# Nanobody design against a Myxococcia transcriptional activator domain protein

The target was a bacterial transcriptional activator domain-containing protein from Myxococcia.

Target sequence (possibly a single domain): MRTERVFDMWRRGEVTLAELRGITPAEMEAARAAAGKLMQAGALREAEEILAGLALYDPFQSATWRLLEDLYRRRGNLESARLFCDIGRAVA

Starting nanobody, the binder (numbered sequentially along the chain): DVQLQASGGGSVQAGGSLRLSCVASQNVSSFYAMGWYRQVPGSQRERVALIVLGRIKYAGSVEGRFTISRDNAKNSIYLQMNNLKPEDSAVYYCRADLGRPYWGQGTQVTVSS

A model of the two together, with the target as the first chain:
Amino acid sequence: MRTERVFDMWRRGEVTLAELRGITPAEMEAARAAAGKLMQAGALREAEEILAGLALYDPFQSATWRLLEDLYRRRGNLESARLFCDIGRAVA
Amino acid sequence: DVQLQASGGGSVQAGGSLRLSCVASQNVSSFYAMGWYRQVPGSQRERVALIVLGRIKYAGSVEGRFTISRDNAKNSIYLQMNNLKPEDSAVYYCRADLGRPYWGQGTQVTVSS
């Protein structure tokens, strides 16, 4: 499955970075859960770093965008929170 | 305000091909999400193909048969539909997201066996 065709698909946007790198949905979910715990503990910058990475690796997971929305609402950045809400709805 | 105009629908026999077009009133590169949806009368609208931040995802039922693309020079996105099946018959809608979702008018696709 790892072939030159996979790199071409990635360049055309047809696979995610997670798929190219072989990062499983379960690994992505575990990282998202860790970010959620950091948010509950008030460690918003650390949570944001994890969530931004998850969104970069696979933008199609609505749960990632919901947490980013929550995080940015807690920071008072309602413009970014609305953007993340809209992206989360588009991918749901 | 964003306007989307979908076109290219029609009738085709099973195994045939169609290409849908959606023309936007502004630069399509500015949308963070764009896609095609379809709806059979009286039922749910389902996502067919989606571009989010440059990444593409297809519904499993169309993967390998449909290809979404965009042409920034023509402010358009396309859906190339190959090997069409009767279950692909639906009204197809384009959608774009820029601060909020925008929808085109539907274009009918009818696939007969």
């Amino acid at each position: 499955m790892r072939t030159e065709r996979v790199f071409d698909m990635w360049r055309r946007g047809e696979v995610t970075l997670a798929e190219l790198r072989g990062i499983t949905p379960a690994e992505m979910e575990a990282a998202r859960a860790a970010a959620g715990k950091l948010m509950q503990a008030g460690a918003l910058r650390e949570a944001e770093e994890i969530l931004a990475g998850l969104a970069l690796y696979d933008p199609f997971q609505s749960a990632t965008w919901r947490l980013l929305e929550d995080l940015y609402r807690r920071r008072g950045n309602l413009e970014s929170a609305r953007l993340f809400c809209d992206i989360g709805r588009a991918v749901a | 305000d964003v306007q989307l105009q979908a076109s290219g629908g029609g009738s085709v026999q099973a195994g045939g091909s169609l290409r849908l077009s959606c023309v936007a009133s502004q630069n399509v590169s500015s949308f963070y999400a764009m896609g095609w949806y379809r709806q059979v009368p009286g039922s749910q609208r389902e996502r067919v193909a989606l571009i989010v931040l440059g990444r593409i995802k297809y519904a499993g039922s169309v993967e390998g048969r449909f290809t979404i693309s965009r042409d920034n020079a023509k402010n358009s996105i396309y859906l190339q539909m190959n090997n069409l099946k009767p279950e692909d018959s639906a009204v197809y809608y384009c959608r774009a997201d820029l601060g909020r979702p925008y929808w085109g008018q539907g274009t009918q696709v009818t696939v007969s066996s």

All structures and binding effects described here were predicted by computation, and none was measured.

## Trial 1

Y32L, K57M and D97G together gave a large predicted loss, so the starting design remained the parent. Binder Y32 in CDR1 had rested against target L83, D86 and I87, K57 in CDR2 against target F60, and D97 in CDR3 lightly against target A90. The variant could not be placed reliably, leaving the responsible replacement unclear.

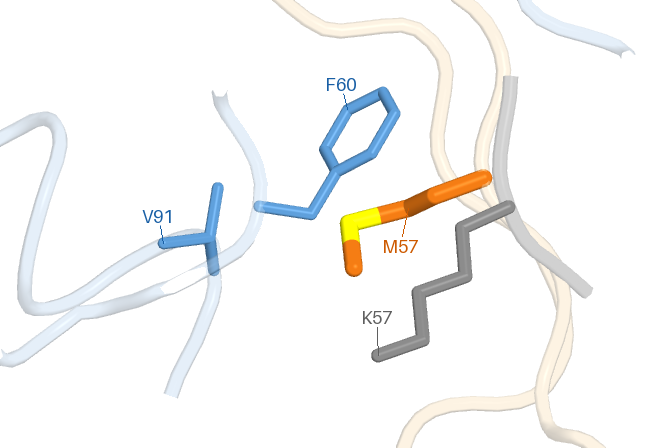
K57M near target F60 and V91, with the old side chain in gray, the new one in orange and target residues in blue. Only one of the repeated predictions is pictured each time, with dashes for its possible hydrogen bonds; the description keeps to bonds found in a majority of the models.

## Trial 2

G99A in CDR3 left computed binding essentially unchanged and was not kept. Glycine had grazed target R82 and D86, and alanine added only a faint contact with target R89. The methyl group apparently fitted without contributing much.

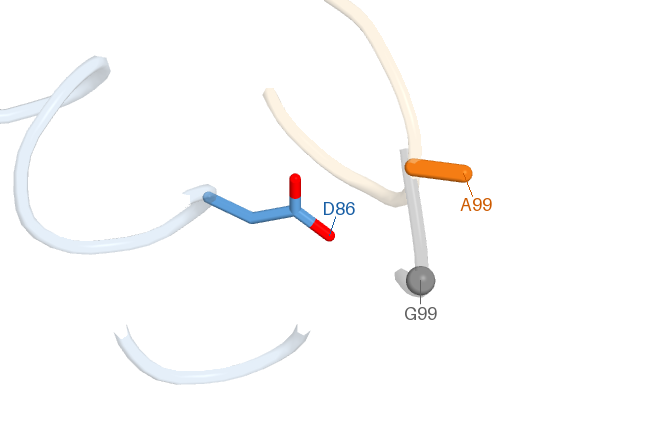
G99A with target D86.

## Trial 3

With Y32T and L98V, computed binding went up, and this variant became the parent. The smaller threonine kept the contact with target I87 but gave up L83 and D86. Neither residue at CDR3 position 98 engaged the target consistently. Elsewhere, binder I56 lost its packing against target G13 and E14, and binder R95 approached the similarly charged target R89. These contacts did not explain the gain.

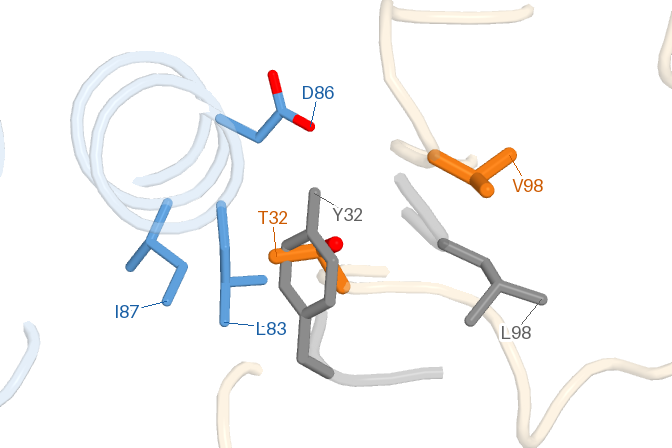
Y32T and L98V with target L83, D86 and I87.

## Trial 4

F31Y in CDR1 produced a predicted gain and was carried forward. Phenylalanine had made no lasting contact, whereas tyrosine lay against target F7 and L83. Binder D97 also settled against target D86 and formed a salt bridge with target R89, and binder L50 reached target A90. Binder T32 and V52 lost contact with target I87 and V91, respectively. The added hydroxyl may have favored a ring position that covered this hydrophobic patch while leaving a polar tip exposed.

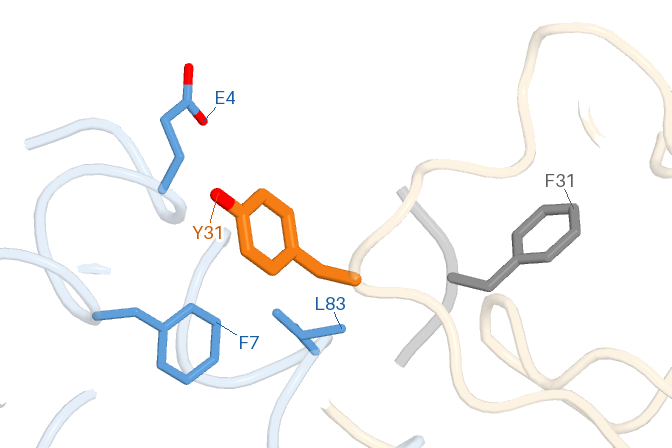
F31Y with target E4, F7 and L83, the old binder overlaid on the new pose.

## Trial 5

The CDR2 replacements L50R and L53N ranked far worse, and the parent was retained. Binder L50 had covered target F60, A90 and V91, while L53 had met target F7 and W65. No dependable complex was predicted for the variant. Placing charged and polar groups against these nonpolar surfaces probably carried a desolvation cost.

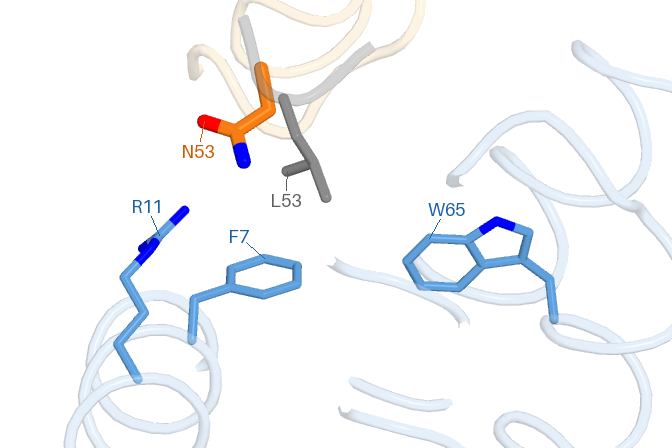
L53N with target F7, R11 and W65, the variant overlaid on the parent's pose.

## Trial 6

The variant with Y31F and D97E was expected to be a weaker binder and was dropped. Returning to phenylalanine removed the contacts with target F7 and L83, mirroring trial 4. Glutamate preserved the salt bridge to target R89 and the contacts with D86 and A90, but brought its negative charge close to that of D86. Both the lost packing and the repulsion could have contributed.

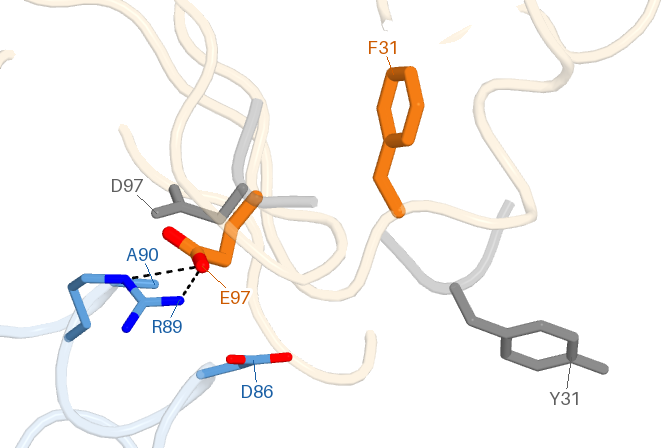
D97E and Y31F with target D86, R89 and A90, the old binder overlaid on the new pose.

## Trial 7

Computed binding fell sharply with R95Q and V98D, both in CDR3, and neither was kept. Binder R95 had sat near the positive target R89, and V98 had brushed target D86 and R89. The variant had no reliable binding mode. Any relief of repulsion at position 95 may have been outweighed by a new acid near target D86 or by an altered loop shape.

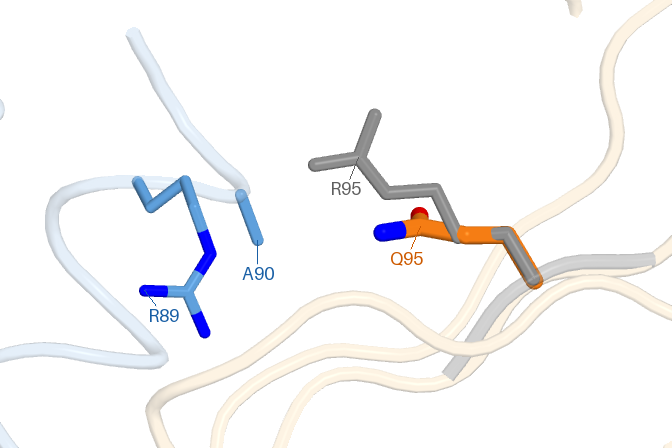
R95Q with target R89 and A90, the variant overlaid on the parent's pose.

## Trial 8

Y31N with V98P brought a large predicted loss, leaving the parent in place. Asparagine only skimmed target L83, where tyrosine had covered both F7 and L83. Proline kept a faint contact with target D86 but none with R89. Binder L50 and D97 also lost their packing against target A90, as did binder P101 against target R89. Removal of the ring and a constrained CDR3 backbone were both plausible causes.

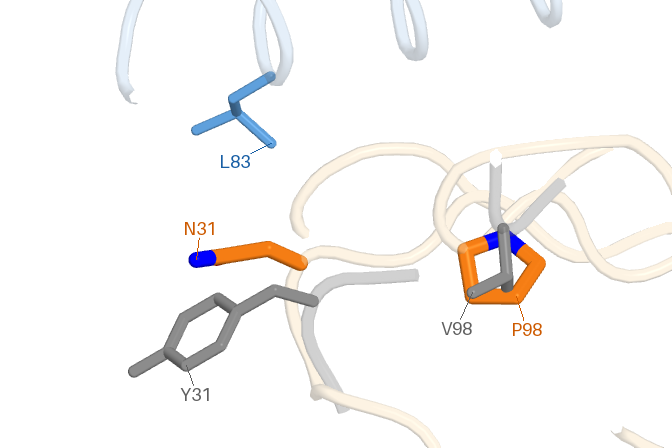
Y31N and V98P with target L83, the old binder overlaid on the new pose.

## Trial 9

A33P, M34V and P101A ranked better, and all three passed into the new parent. In CDR1, A33 had only grazed target A90, whereas proline fitted against target D86, I87 and A90. Position 34 stayed clear of the target, and in CDR3, A101 touched target R89 more lightly than proline had. Framework residue R47 of the binder gained packing against target V91. The compact proline ring appeared well suited to this helical surface, although its effect was not isolated.

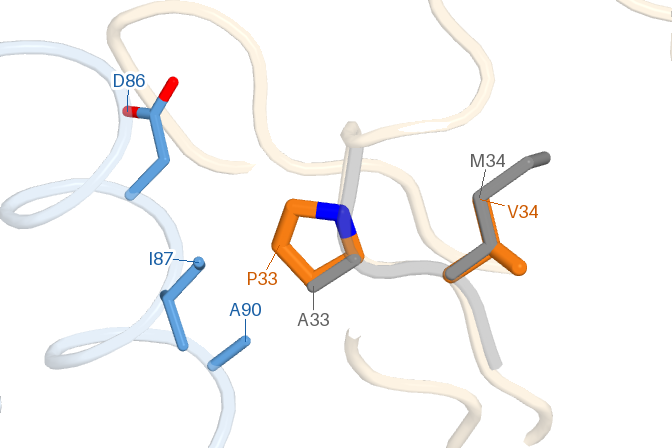
A33P and M34V with target D86, I87 and A90.

## Trial 10

Computed binding went down with T32Y and I56L, so both were discarded. Tyrosine reached target L83, whereas threonine had been out of contact in this parent. In CDR2, leucine kept a light touch on target F60 and added one on G13. However, binder Y31 lost its contact with target E4, binder L53 left target F7, and binder R55 lost its hydrogen bond to the backbone of target L56. Together with trial 3, this suggested that a bulky residue 32 might hinder the fit of other residues.

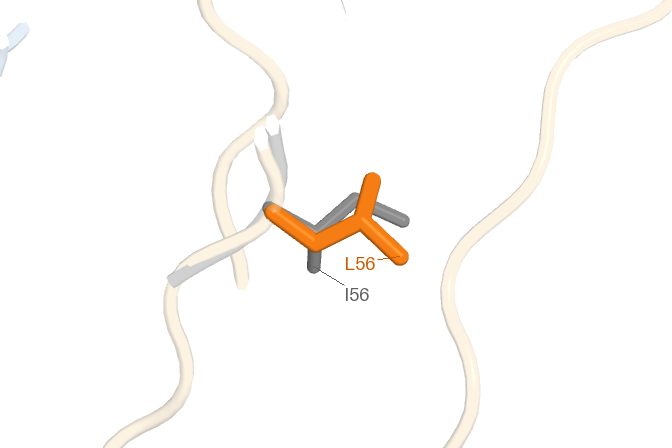
I56L, with the old binder overlaid on the new pose and no target residue near enough to draw.

## Trial 11

The combination Y31L, P33V and K57H was expected to bind much more weakly and was set aside. Leucine made neither of tyrosine's contacts with target E4 and L83. Valine retained target I87 but lost D86 and A90, while histidine still met target F60. The binder moved, separating its L50 from target F60 and its L53 from target F7. New hydrogen bonds from CDR3 to target D86 evidently did not compensate.

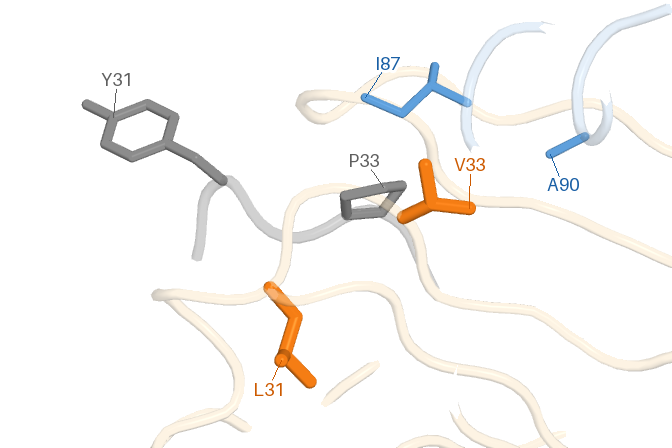
P33V and Y31L with target I87 and A90, the old binder overlaid on the new pose.

## Trial 12

T32E, L53I and D97Y ranked far below the parent, which was kept. Glutamate gained only a glancing contact with target L83. Isoleucine stayed on target W65 but exchanged F7 and I87 for target L56 and P59. Tyrosine lay against target L83 and D86 and hydrogen-bonded to the L83 backbone, giving up the salt bridge to target R89. In the displaced complex, binder R95 paired with target D86, but binder P33 lost target D86 and A90. The new contacts seemed a poor substitute for the original fit.

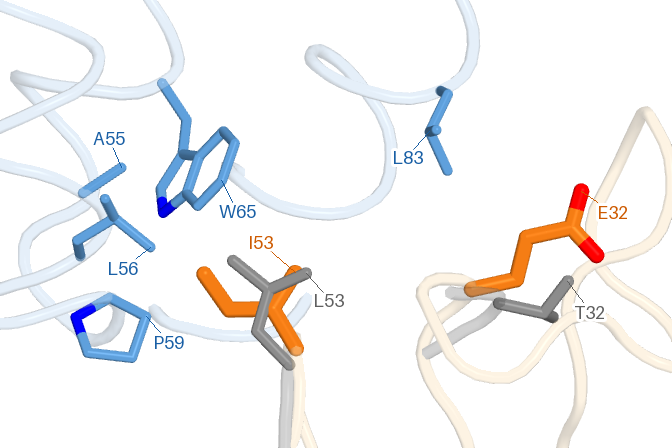
L53I and T32E with target A55, L56, P59, W65 and L83, the old binder overlaid on the new pose.

## Trial 13

A large predicted loss followed L53D and R95K, and neither was adopted. Leucine had nestled among target F7, W65 and I87, but aspartate engaged none of them, consistent with the cost of burying a carboxylate in a hydrophobic site. Lysine lacked arginine's faint contacts with target R89 and A90. Binder V52 reached target I87, while binder Y31 lost target E4.

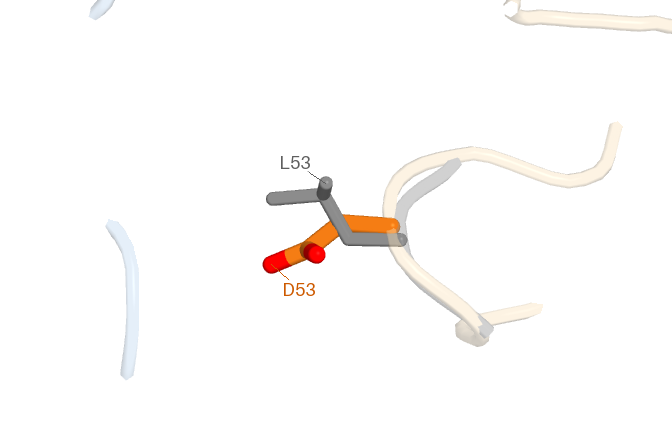
L53D, with the old binder overlaid on the new pose and no target residue near enough to draw.

## Trial 14

G99L alone lowered computed binding markedly and was rejected. In this parent, the glycine backbone hydrogen-bonded to target D86. Leucine instead lay against target R82 and L83, and the binder changed position, pulling its Y31 away from target E4 and L83 and its P33 away from target D86. Alanine had been neutral in the starting design, which lacked that hydrogen bond, so the larger side chain probably obstructed a close approach to the helix.

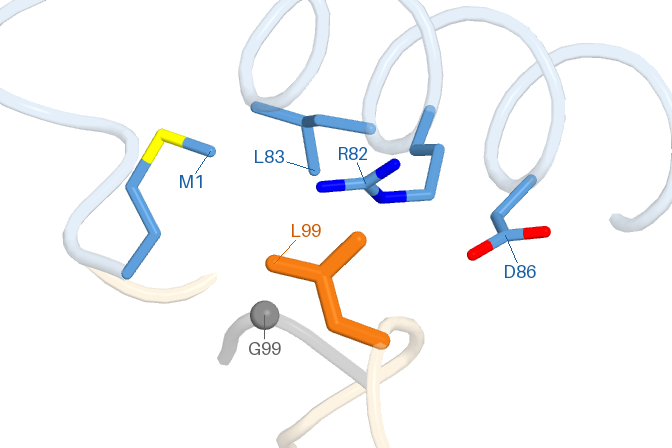
G99L with target M1, R82, L83 and D86, the old binder overlaid on the new pose.

## Trial 15

The Y31F and K57Y variant was expected to be a far weaker binder and was not retained. Binder Y31 had contacted target E4 and L83, and binder K57 had lain along target F60. The variant could not be positioned with confidence. The result agreed with the earlier preference for tyrosine at position 31, but the share due to K57Y was unknown.

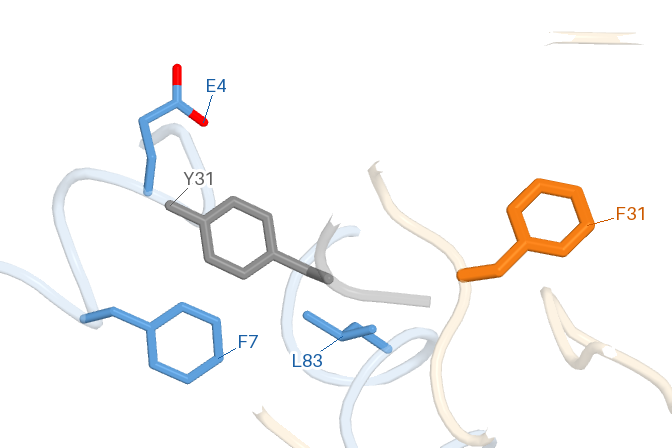
Y31F with target E4, F7 and L83, the variant overlaid on the parent's pose.

## Trial 16

L53Q, R55K and D97S caused a steep drop in computed binding, and the parent stood. Glutamine held target W65 but lost F7 and I87. In CDR2, lysine kept target P59 and F60 and added G13 and T16, but lacked arginine's hydrogen bonds to the backbone of target L56 and Y57. Serine only brushed target D86 and could not form the salt bridge to R89. The loss probably reflected weakened hydrophobic and polar contacts together.

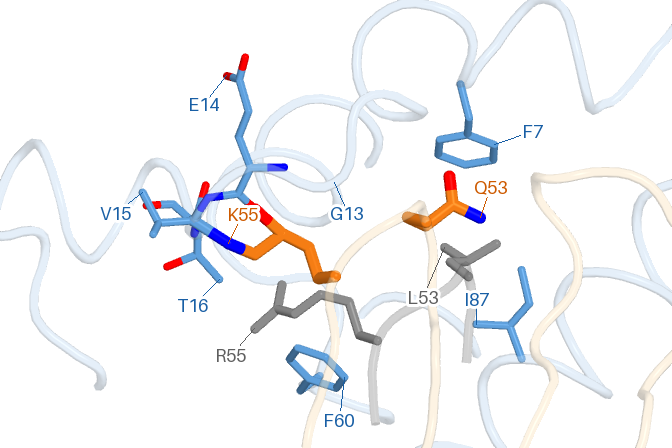
R55K and L53Q with target F7, G13, E14, V15, T16, F60 and I87.

## Trial 17

With L53Y, R55L and R100T the design ranked much worse, so none was carried forward. Tyrosine only grazed target L83 and I87, suggesting that it did not fit leucine's place between target F7 and W65. Leucine at position 55 met target W10 and P59, but its side chain could not donate hydrogen bonds. In CDR3, threonine touched target D86 and R89 as lightly as arginine had. New contacts from binder I56 to target R12 and G13, and from binder E63 to target E14, did not offset the losses.

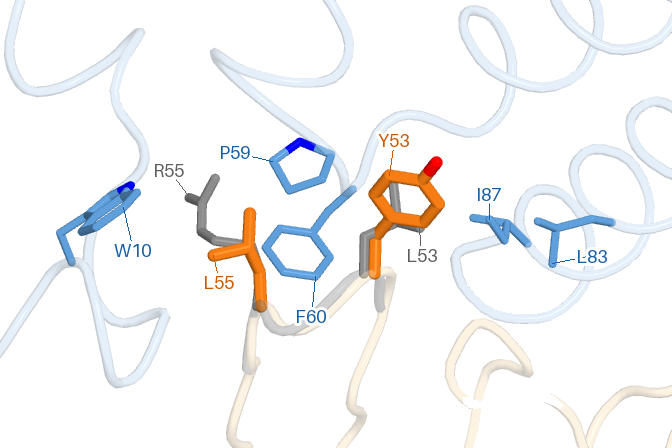
R55L and L53Y with target W10, P59, F60, L83 and I87, the old binder overlaid on the new pose.

## Trial 18

P33S and G99S resulted in a large predicted loss, and the parent was unchanged. S33 kept only a faint contact with target I87, losing D86 and A90. S99 skimmed target E79, R82 and L83 without glycine's backbone hydrogen bond to D86. The binder was repositioned, with its Y31 off target E4 and L83 and its D97 near the negative charge of target D86. Either serine could have disturbed the fit against this helix.

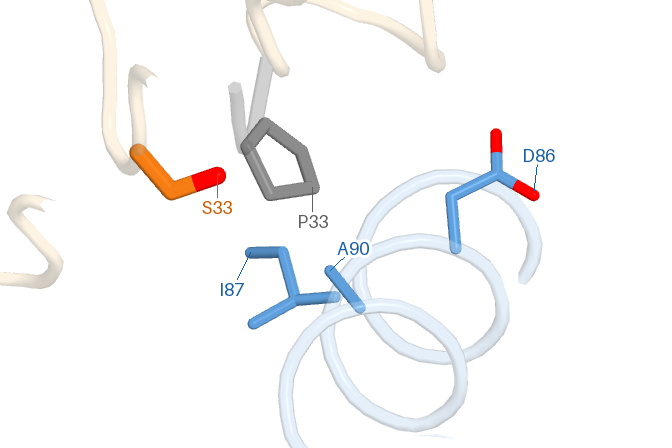
P33S with target D86, I87 and A90.

## Final design

The best design was the one from trial 9, carrying F31Y, Y32T, A33P, M34V, L98V and P101A. It ranked far better than the starting nanobody, and its interface was predicted with confidence.

Final sequence: DVQLQASGGGSVQAGGSLRLSCVASQNVSSYTPVGWYRQVPGSQRERVALIVLGRIKYAGSVEGRFTISRDNAKNSIYLQMNNLKPEDSAVYYCRADVGRAYWGQGTQVTVSS

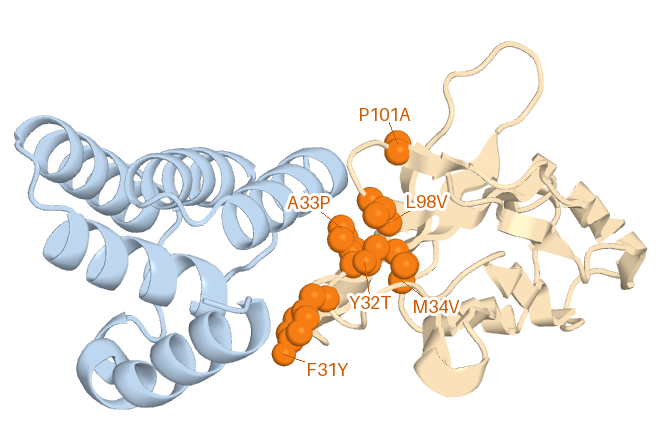
The whole final complex, with the target in pale blue, the binder in pale orange and side chains that differ from the start as orange spheres.

## What the predictions favored

The predictions favored a close fit along the target helix spanning L83 to V91. Tyrosine at binder position 31, against target E4 and L83, had the most direct support. A compact P33 covered target D86, I87 and A90, and a small residue appeared preferable at binder position 32. In CDR3, the short acid D97 paired with target R89, while G99 allowed a backbone hydrogen bond to target D86.

CDR2 supplied hydrophobic contacts, with L53 among target F7, W65 and I87, L50 against target F60, A90 and V91, and V52 and the aliphatic stem of K57 against target F60. Arginines satisfied target backbone groups: binder R55 at target L56 and Y57, and binder R47, which was never varied, at target A90, V91 and A92.

Bulk at binder position 99 and phenylalanine in place of Y31 were disfavored in single replacements. Evidence from combined replacements, which was less certain, also argued against polar residues at binder positions 50 and 53, a differently shaped side chain at 53, removal of P33, R55 or D97, and additional negative charge close to target D86.